A binder for the DUF4242 domain-containing protein from Burkholderiales faces a largely polar site. A helix presents positively charged side chains, while the neighbouring strands and loops mix amides and exposed backbone with a few hydrophobic groups. The binder must cover this surface while making up for the hydrogen bonds to water that it displaces.

The target sequence, which may be one domain of the protein, is: MAQQRFVIEREIPGASQMSAEQLRDASRKSNAVLKSMGTDIQWVQSYVAGDKIYCVYNATSESLIREHAQKSGFPANRITPVAAMLDPTTAFNSK

The starting design, a 71-residue minibinder, is: SDEEEDRNLRQMRRDMRRHYRRAQRALRELQSSGDGSDEEIEEAKELIQYFKQFIRDLEEQLRRRREERQQ

Co-folded model of the target and the binder:
């Protein structure tokens, strides 16, 4: 099954005011769950902004994203497949 | 297509290699600073092995796909 990329929006009131310790604990919890789920799901990066955490994951299915959220105790309020990734070098991609 | 899938696998490998390097740096900092507990050091080592396994799986997938195309 092909890996796909997703953006997950997690609504967490006060997300931008989480302490370094809270962020470390959340990361440790996520890592533990991901290790139990094998290599069909991968945490790429997360961004804490406003009252949300925006997470970028690769997974072979959306259901794995929901399973990770359930096991971690984190919300997964919106899960959106990524259509494209852009950066400055995209200007030089072949036709 | 085969080209798109190979590109996706290479991107995923690049992402996991970045995490692997960052985890190695984190372990070195924990060990050199003296602030790292034994638990934190062990967790960093486990994370490094976890990313290493992802990279091995991705490399094997790319190898198998290359071999299948050359049949």
């Amino acid at each position: 099954m092909a890996q796909q990329r997703f953006v997950i929006e997690r609504e967490i009131p006060g997300a931008s005011q989480m302490s370094a310790e809270q962020l470390r604990d959340a990361s440790r919890k996520s890592n533990a769950v991901l290790k139990s789920m094998g290599t069909d799901i991968q945490w790429v990066q997360s961004y804490v902004a406003g009252d949300k955490i925006y997470c970028v994951y690769n997974a072979t299915s959306e259901s794995l994203i929901r399973e990770h959220a359930q096991k971690s105790g984190f919300p997964a309020n919106r899960i959106t497949p990524v259509a494209a990734m852009l950066d400055p070098t995209t200007a030089f991609n072949s036709k | 297509s085969d080209e798109e899938e190979d590109r996706n696998l290479r991107q995923m490998r690049r992402d996991m290699r970045r995490h692997y390097r960052r985890a190695q740096r984190a372990l070195r900092e924990l060990q050199s600073s003296g602030d790292g507990s034994d638990e934190e050091i062990e967790e960093a080592k486990e994370l490094i092995q976890y990313f290493k396994q992802f990279i091995r799986d991705l490399e094997e997938q790319l190898r198998r796909r290359r071999e299948e195309r050359q049949q």

All structures and changes in binding described here are computed, and none is measured.

The binder meets the site with two helices. From the first, D15 pairs with target R5, H19 hydrogen-bonds to the backbone of target W43 and V44, and Q11, M12 and M16 add packing. From the second, E39 and E43 pair with target R28, E46 pairs with target K35, and F54 and D57 meet target T39. This design is the current lead until a trial improves on it.

In trial 1, the model says E43->W + Y50->W leaves the strength of the interface about the same. On the second helix, binder position 43 gives up its salt bridge with target R28 and rests against target N31. The larger ring at binder position 50 keeps target K35 and also reaches N31 and L34, while binder H19 loses its hydrogen bond to target W43. Added packing may offset the lost polar contacts. Neither edit is kept.

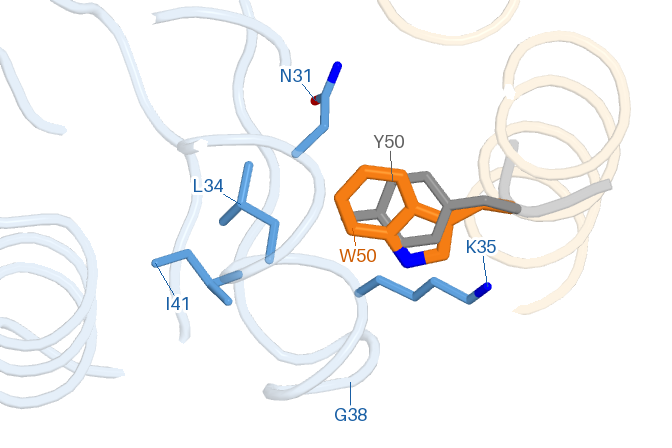
Y50->W beside target N31, L34, K35, G38 and I41, with the old side chain gray, the new one orange and target residues blue. Here and below, any dashes link polar atoms that lie close in one sampled model; the text goes by what most predictions agree on, which may be fewer bonds.

In trial 2, the F54->V variant is predicted to perform far better than the current lead. Valine, on the second helix, touches target T39 and Q42 just as phenylalanine does. The changes appear on the binder's first helix, where N8 gains target M85, M12 gains target Q4 and M16 gains target V44, although H19 loses its bond to target W43. A plausible reading is that the bulky ring holds the binder off the surface and the compact valine lets it settle. This variant becomes the current lead.

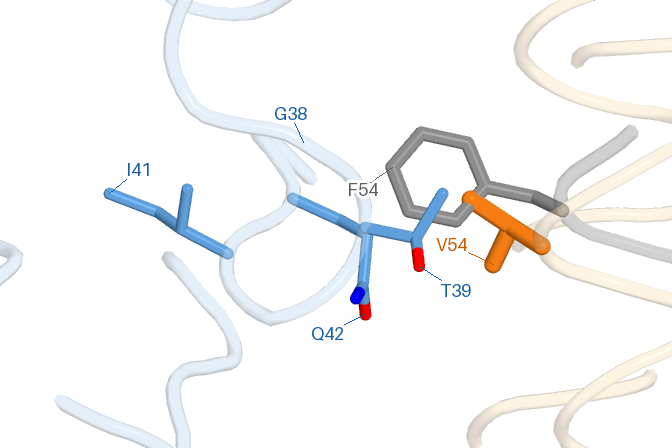
F54->V with target G38, T39, I41 and Q42.

In trial 3, after M16->Y + E43->H, the predicted affinity is far lower. Binder M16 in the current lead lies against target Q42 and V44, and binder E43 pairs with target R28. The variant cannot be placed reliably on the target, so its contacts offer no explanation. A rigid ring may crowd the strand, and a mostly neutral histidine is a poor partner for arginine, but the effects cannot be separated. Both edits are dropped.

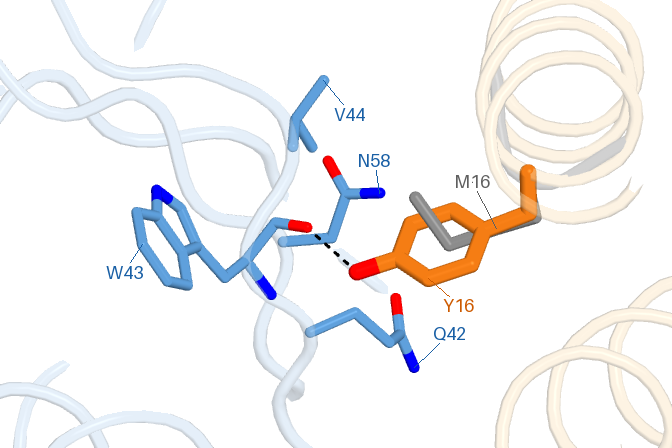
M16->Y with target Q42, W43, V44 and N58.

For trial 4, consider E3->Q + E43->D. Relative to the current lead, the computed affinity is neither clearly raised nor lowered. Binder E3, near the start of the first helix, only grazes target S94, and glutamine makes no lasting contact. Aspartate at binder position 43 is a methylene shorter than glutamate but still pairs with target R28, suggesting that this flexible arginine accepts either acid. The current lead stands.

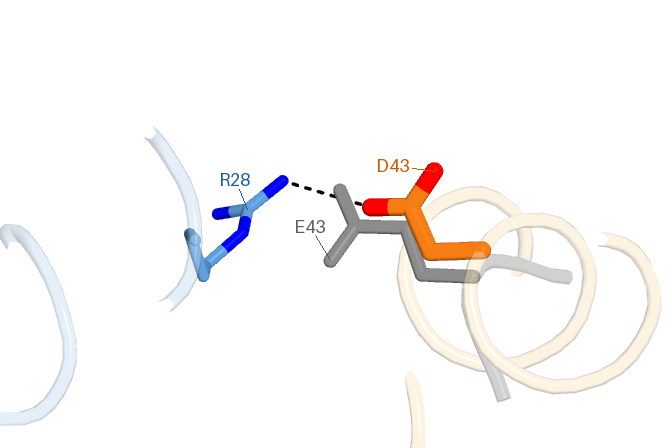
E43->D with target R28.

When it comes to trial 5, E3->S + E43->W, predicted binding gets worse. Serine at binder position 3 loses the faint contact with target S94, and tryptophan at position 43 lies against target R28 without supplying an opposite charge. The lost salt bridge is the likelier cause, though it is not isolated. The same tryptophan is tolerated in trial 1, where W50 may compensate and position 54 is different. Neither edit is kept.

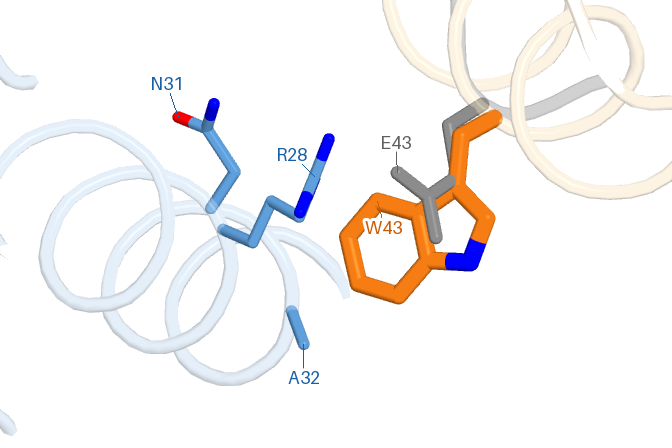
E43->W with target R28, N31 and A32.

For D57->S in trial 6, the model expects binding to hold. Binder D57, late in the second helix, hydrogen-bonds to target T39. The shorter serine hardly reaches that residue, and binder Q53 loses its contact there too. The hydrogen bond seems to be worth little, perhaps because water can satisfy the same groups. D57 stays.

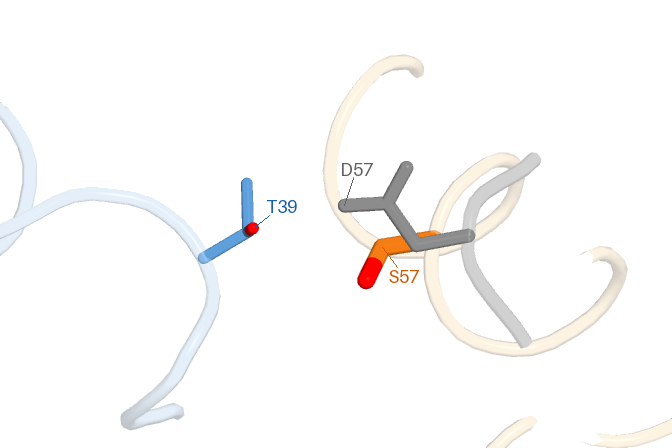
D57->S with target T39.

In trial 7, the model says L47->V weakens the interface. Binder L47, midway along the second helix, only brushes target N31. Valine packs against it more closely and binder Y50 gains target L34, but binder N8 leaves target M85 and binder E39 loses its salt bridge with target R28. These scattered changes suggest a shift in how the binder sits, so that closer local packing comes at a cost elsewhere. Leucine is retained.

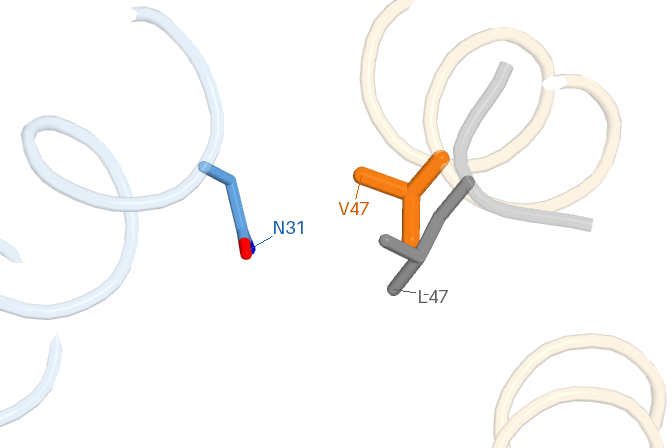
L47->V with target N31.

In trial 8, the R7->E + Q53->E variant is predicted to perform on par with the current lead. Binder R7 loses its slight contact with N93 and S94 in the target's tail, and glutamate at binder position 53 draws back from target T39. Packing also lapses between binder N8 and target M85, and between binder E46 and target K35. Neither new acid finds a positive partner, and the lost contacts appear to matter little. The edits are not kept.

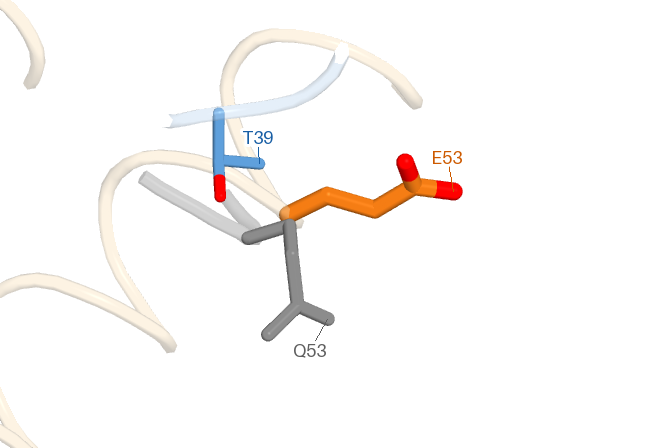
Q53->E with target T39.

In trial 9, after N8->H + L47->F, the expected affinity is far lower. Histidine on the binder's first helix touches target M85, as asparagine does. Phenylalanine on the second reaches target N31 and L34, while the salt bridge from binder E39 to target R28 disappears. As with valine at position 47, extra packing accompanies a poorer result, hinting that leucine's shape suits this spot, although the histidine may share the blame. Both edits are discarded.

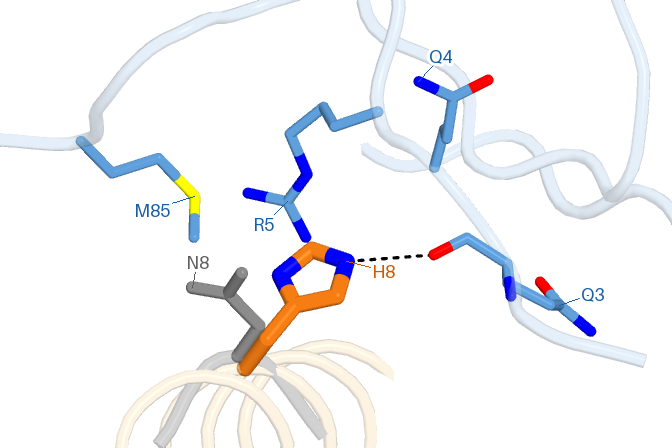
N8->H with target Q3, Q4, R5 and M85.

For trial 10, consider M16->T. Relative to the current lead, the predicted affinity is lowered. Methionine extends from the binder's first helix to target Q42 and V44, whereas threonine makes no lasting contact. The short, branched side chain probably cannot span the gap to the strand, and it is also less favourable in a helix. M16 remains.

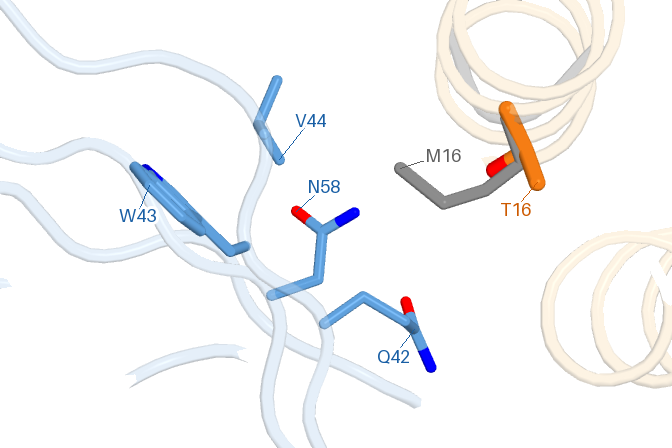
M16->T with target Q42, W43, V44 and N58.

When it comes to trial 11, M12->S + R17->K, predicted binding gets better. Binder M12 lies against target Q3, Q4 and N58, a patch of amides, and serine replaces that packing with hydrogen bonds to Q3 and N58. Binder N8 moves from target M85 to bond with the backbone of target Q3, and binder E5 gains target A2. Binder M16 loses target V44, and binder E39 loses its salt bridge with target R28.

Neither arginine nor lysine at binder position 17 holds a contact with the target. A small hydroxyl matched to a polar patch is therefore the likelier source of the gain, though serine is not tried alone. Both edits enter the current lead.

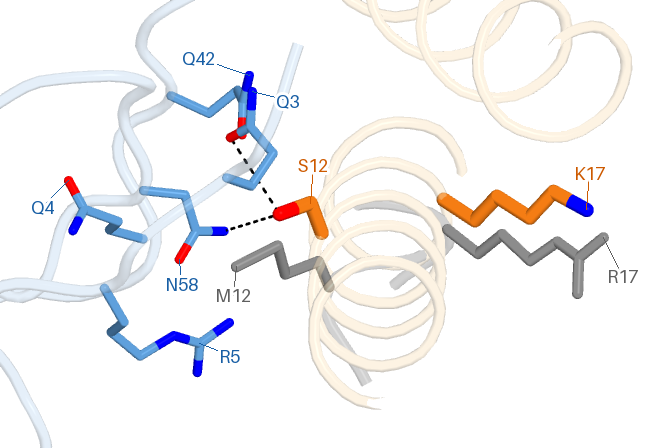
M12->S + R17->K with target Q3, Q4, R5, Q42 and N58.

For Q11->K + M16->F in trial 12, the model expects binding to fall. Lysine at binder position 11 keeps the packing against target M85, adds a hydrogen bond to its backbone and pairs with target D87. Phenylalanine at position 16 spreads from target Q42 onto W43 and V44. Meanwhile the first helix gains contacts with target M85, N93 and S94 but loses those of its E5 and N8 with target A2 and Q3. The larger side chains may push the helix out of its preferred position, but the contacts do not settle why. Neither edit is kept.

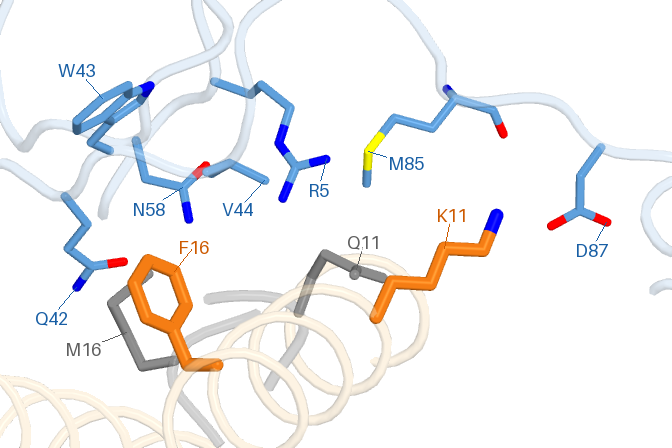
Q11->K + M16->F with target R5, Q42, W43, V44, N58, M85 and D87.

In trial 13, the model says N8->T weakens the interface. Binder N8 hydrogen-bonds to the backbone of target Q3, while threonine only skims target Q3 and M85. Hydrogen bonds from binder S12 to target Q3 and from binder D15 to target N58 also vanish. The asparagine amide seems to support a polar network that threonine cannot maintain. N8 stays.

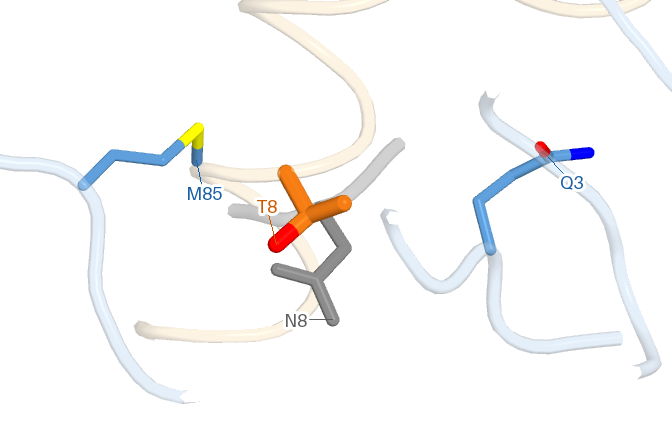
N8->T with target Q3 and M85.

In trial 14, the Q11->M + H19->F variant is predicted to perform far worse than the current lead. Methionine at binder position 11 touches target M85 much as glutamine does. Binder H19 hydrogen-bonds to the backbone of target W43 and V44, whereas phenylalanine can only rest against V44. Covering backbone polar groups without giving them a partner is costly, which makes H19->F the likelier cause, though it is not isolated. Both edits are dropped.

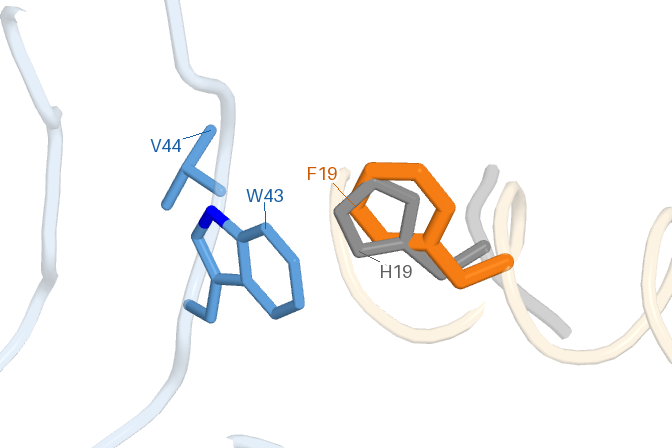
H19->F with target W43 and V44.

In trial 15, after Q11->N + E46->P, the computed affinity is lower. The shorter asparagine at binder position 11 gives up firm packing against target M85 and only grazes it and target R5. Proline at binder position 46 removes the salt bridge with target K35 and, lacking a backbone NH, may distort the second helix. Either edit could explain the decline, and neither is kept.

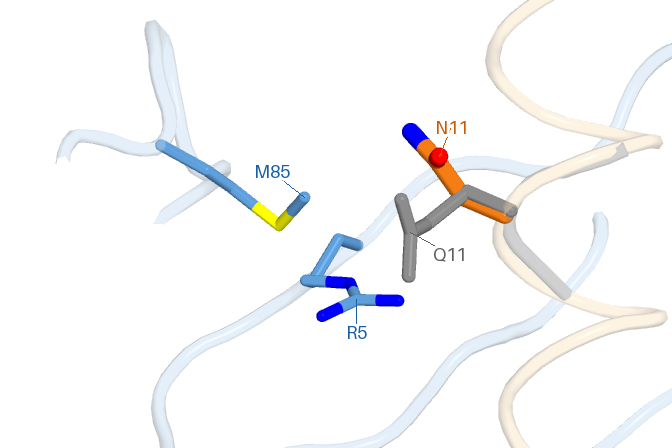
Q11->N with target R5 and M85.

For trial 16, consider Q53->L + D57->H. Relative to the current lead, the predicted affinity is essentially unchanged. Leucine at binder position 53 makes less contact with target T39 than glutamine does. Binder D57 hydrogen-bonds to T39 but sits near the like charge of target D40; histidine keeps the packing against T39 and bonds to D40 instead. Binder S12 also gains packing against target N58. The gains and losses may cancel, and the current lead stands.

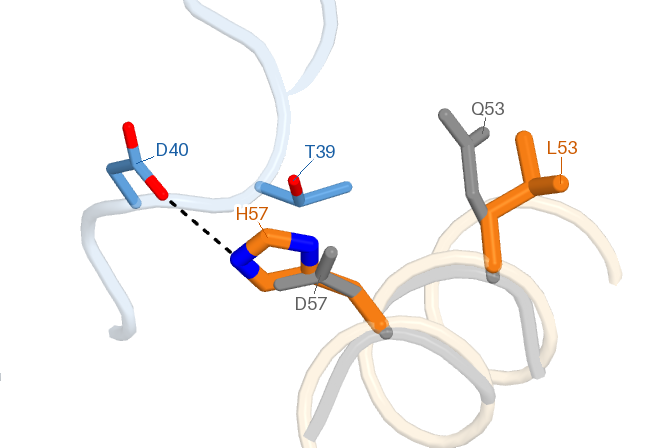
Q53->L + D57->H with target T39 and D40.

When it comes to trial 17, E46->D + L58->Y, predicted binding gets better. Aspartate at binder position 46 preserves the salt bridge with target K35 and adds packing against it. Binder L58, on the second helix, touches only target Q3. Tyrosine covers target Q3 and Q42 and hydrogen-bonds to target Q42 and N58, combining a flat surface with a polar tip that suits these amides.

On the binder's first helix, R7 gains target N93, N8 returns to target M85 and M16 regains target V44, while the contacts of E5 and N8 with target A2 and Q3 lapse. Tyrosine makes the more evident chemical difference, but the credit belongs to the pair. Both edits are carried forward.

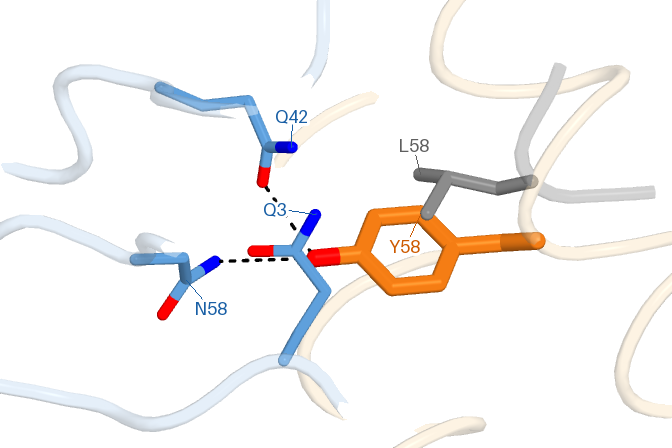
L58->Y with target Q3, Q42 and N58.

The best design overall combines M12->S, R17->K, E46->D, F54->V and L58->Y. Its modelled interface is confident, and it is predicted to bind far better than the starting design.

Its sequence is: SDEEEDRNLRQSRRDMKRHYRRAQRALRELQSSGDGSDEEIEEAKDLIQYFKQVIRDYEEQLRRRREERQQ

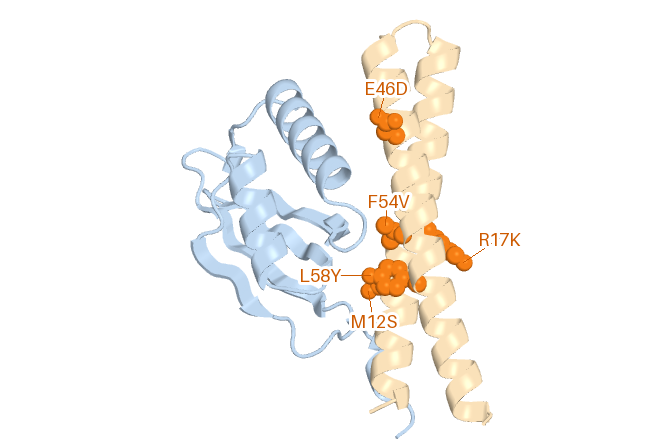
The whole final complex, with the target pale blue, the binder pale orange and the side chains that differ from the start as orange spheres.

The predictions favor a binder that answers this target's polar groups with side chains of the right size. On the first helix, they favor a small hydroxyl at position 12 for target N58, a histidine at 19 for the backbone of target V44, and a long, flexible methionine at 16 across target Q42 and V44. Binder N8 and Q11 remain the preferred neighbours of target M85. Binder D15 pairs with target R5, although no trial tests it.

On the second helix, the predictions favor compact valine at position 54 against target T39 and Q42, tyrosine at 58 among target Q3, Q42 and N58, and leucine at 47. Acids at binder positions 39, 43 and 46 complement target R28 and K35, with either aspartate or glutamate serving at 43 and 46. Binder positions 7, 53 and 57 appear tolerant.

The predictions disfavor phenylalanine at binder position 54, threonine at 8 or 16 and valine at 47. On the less certain evidence of paired edits, they also disfavor rings at 16, phenylalanine at 19 or 47 and proline at 46. Added contact alone is a poor guide on this surface, where what appears to count is a side chain that satisfies nearby polar groups and lets both helices settle.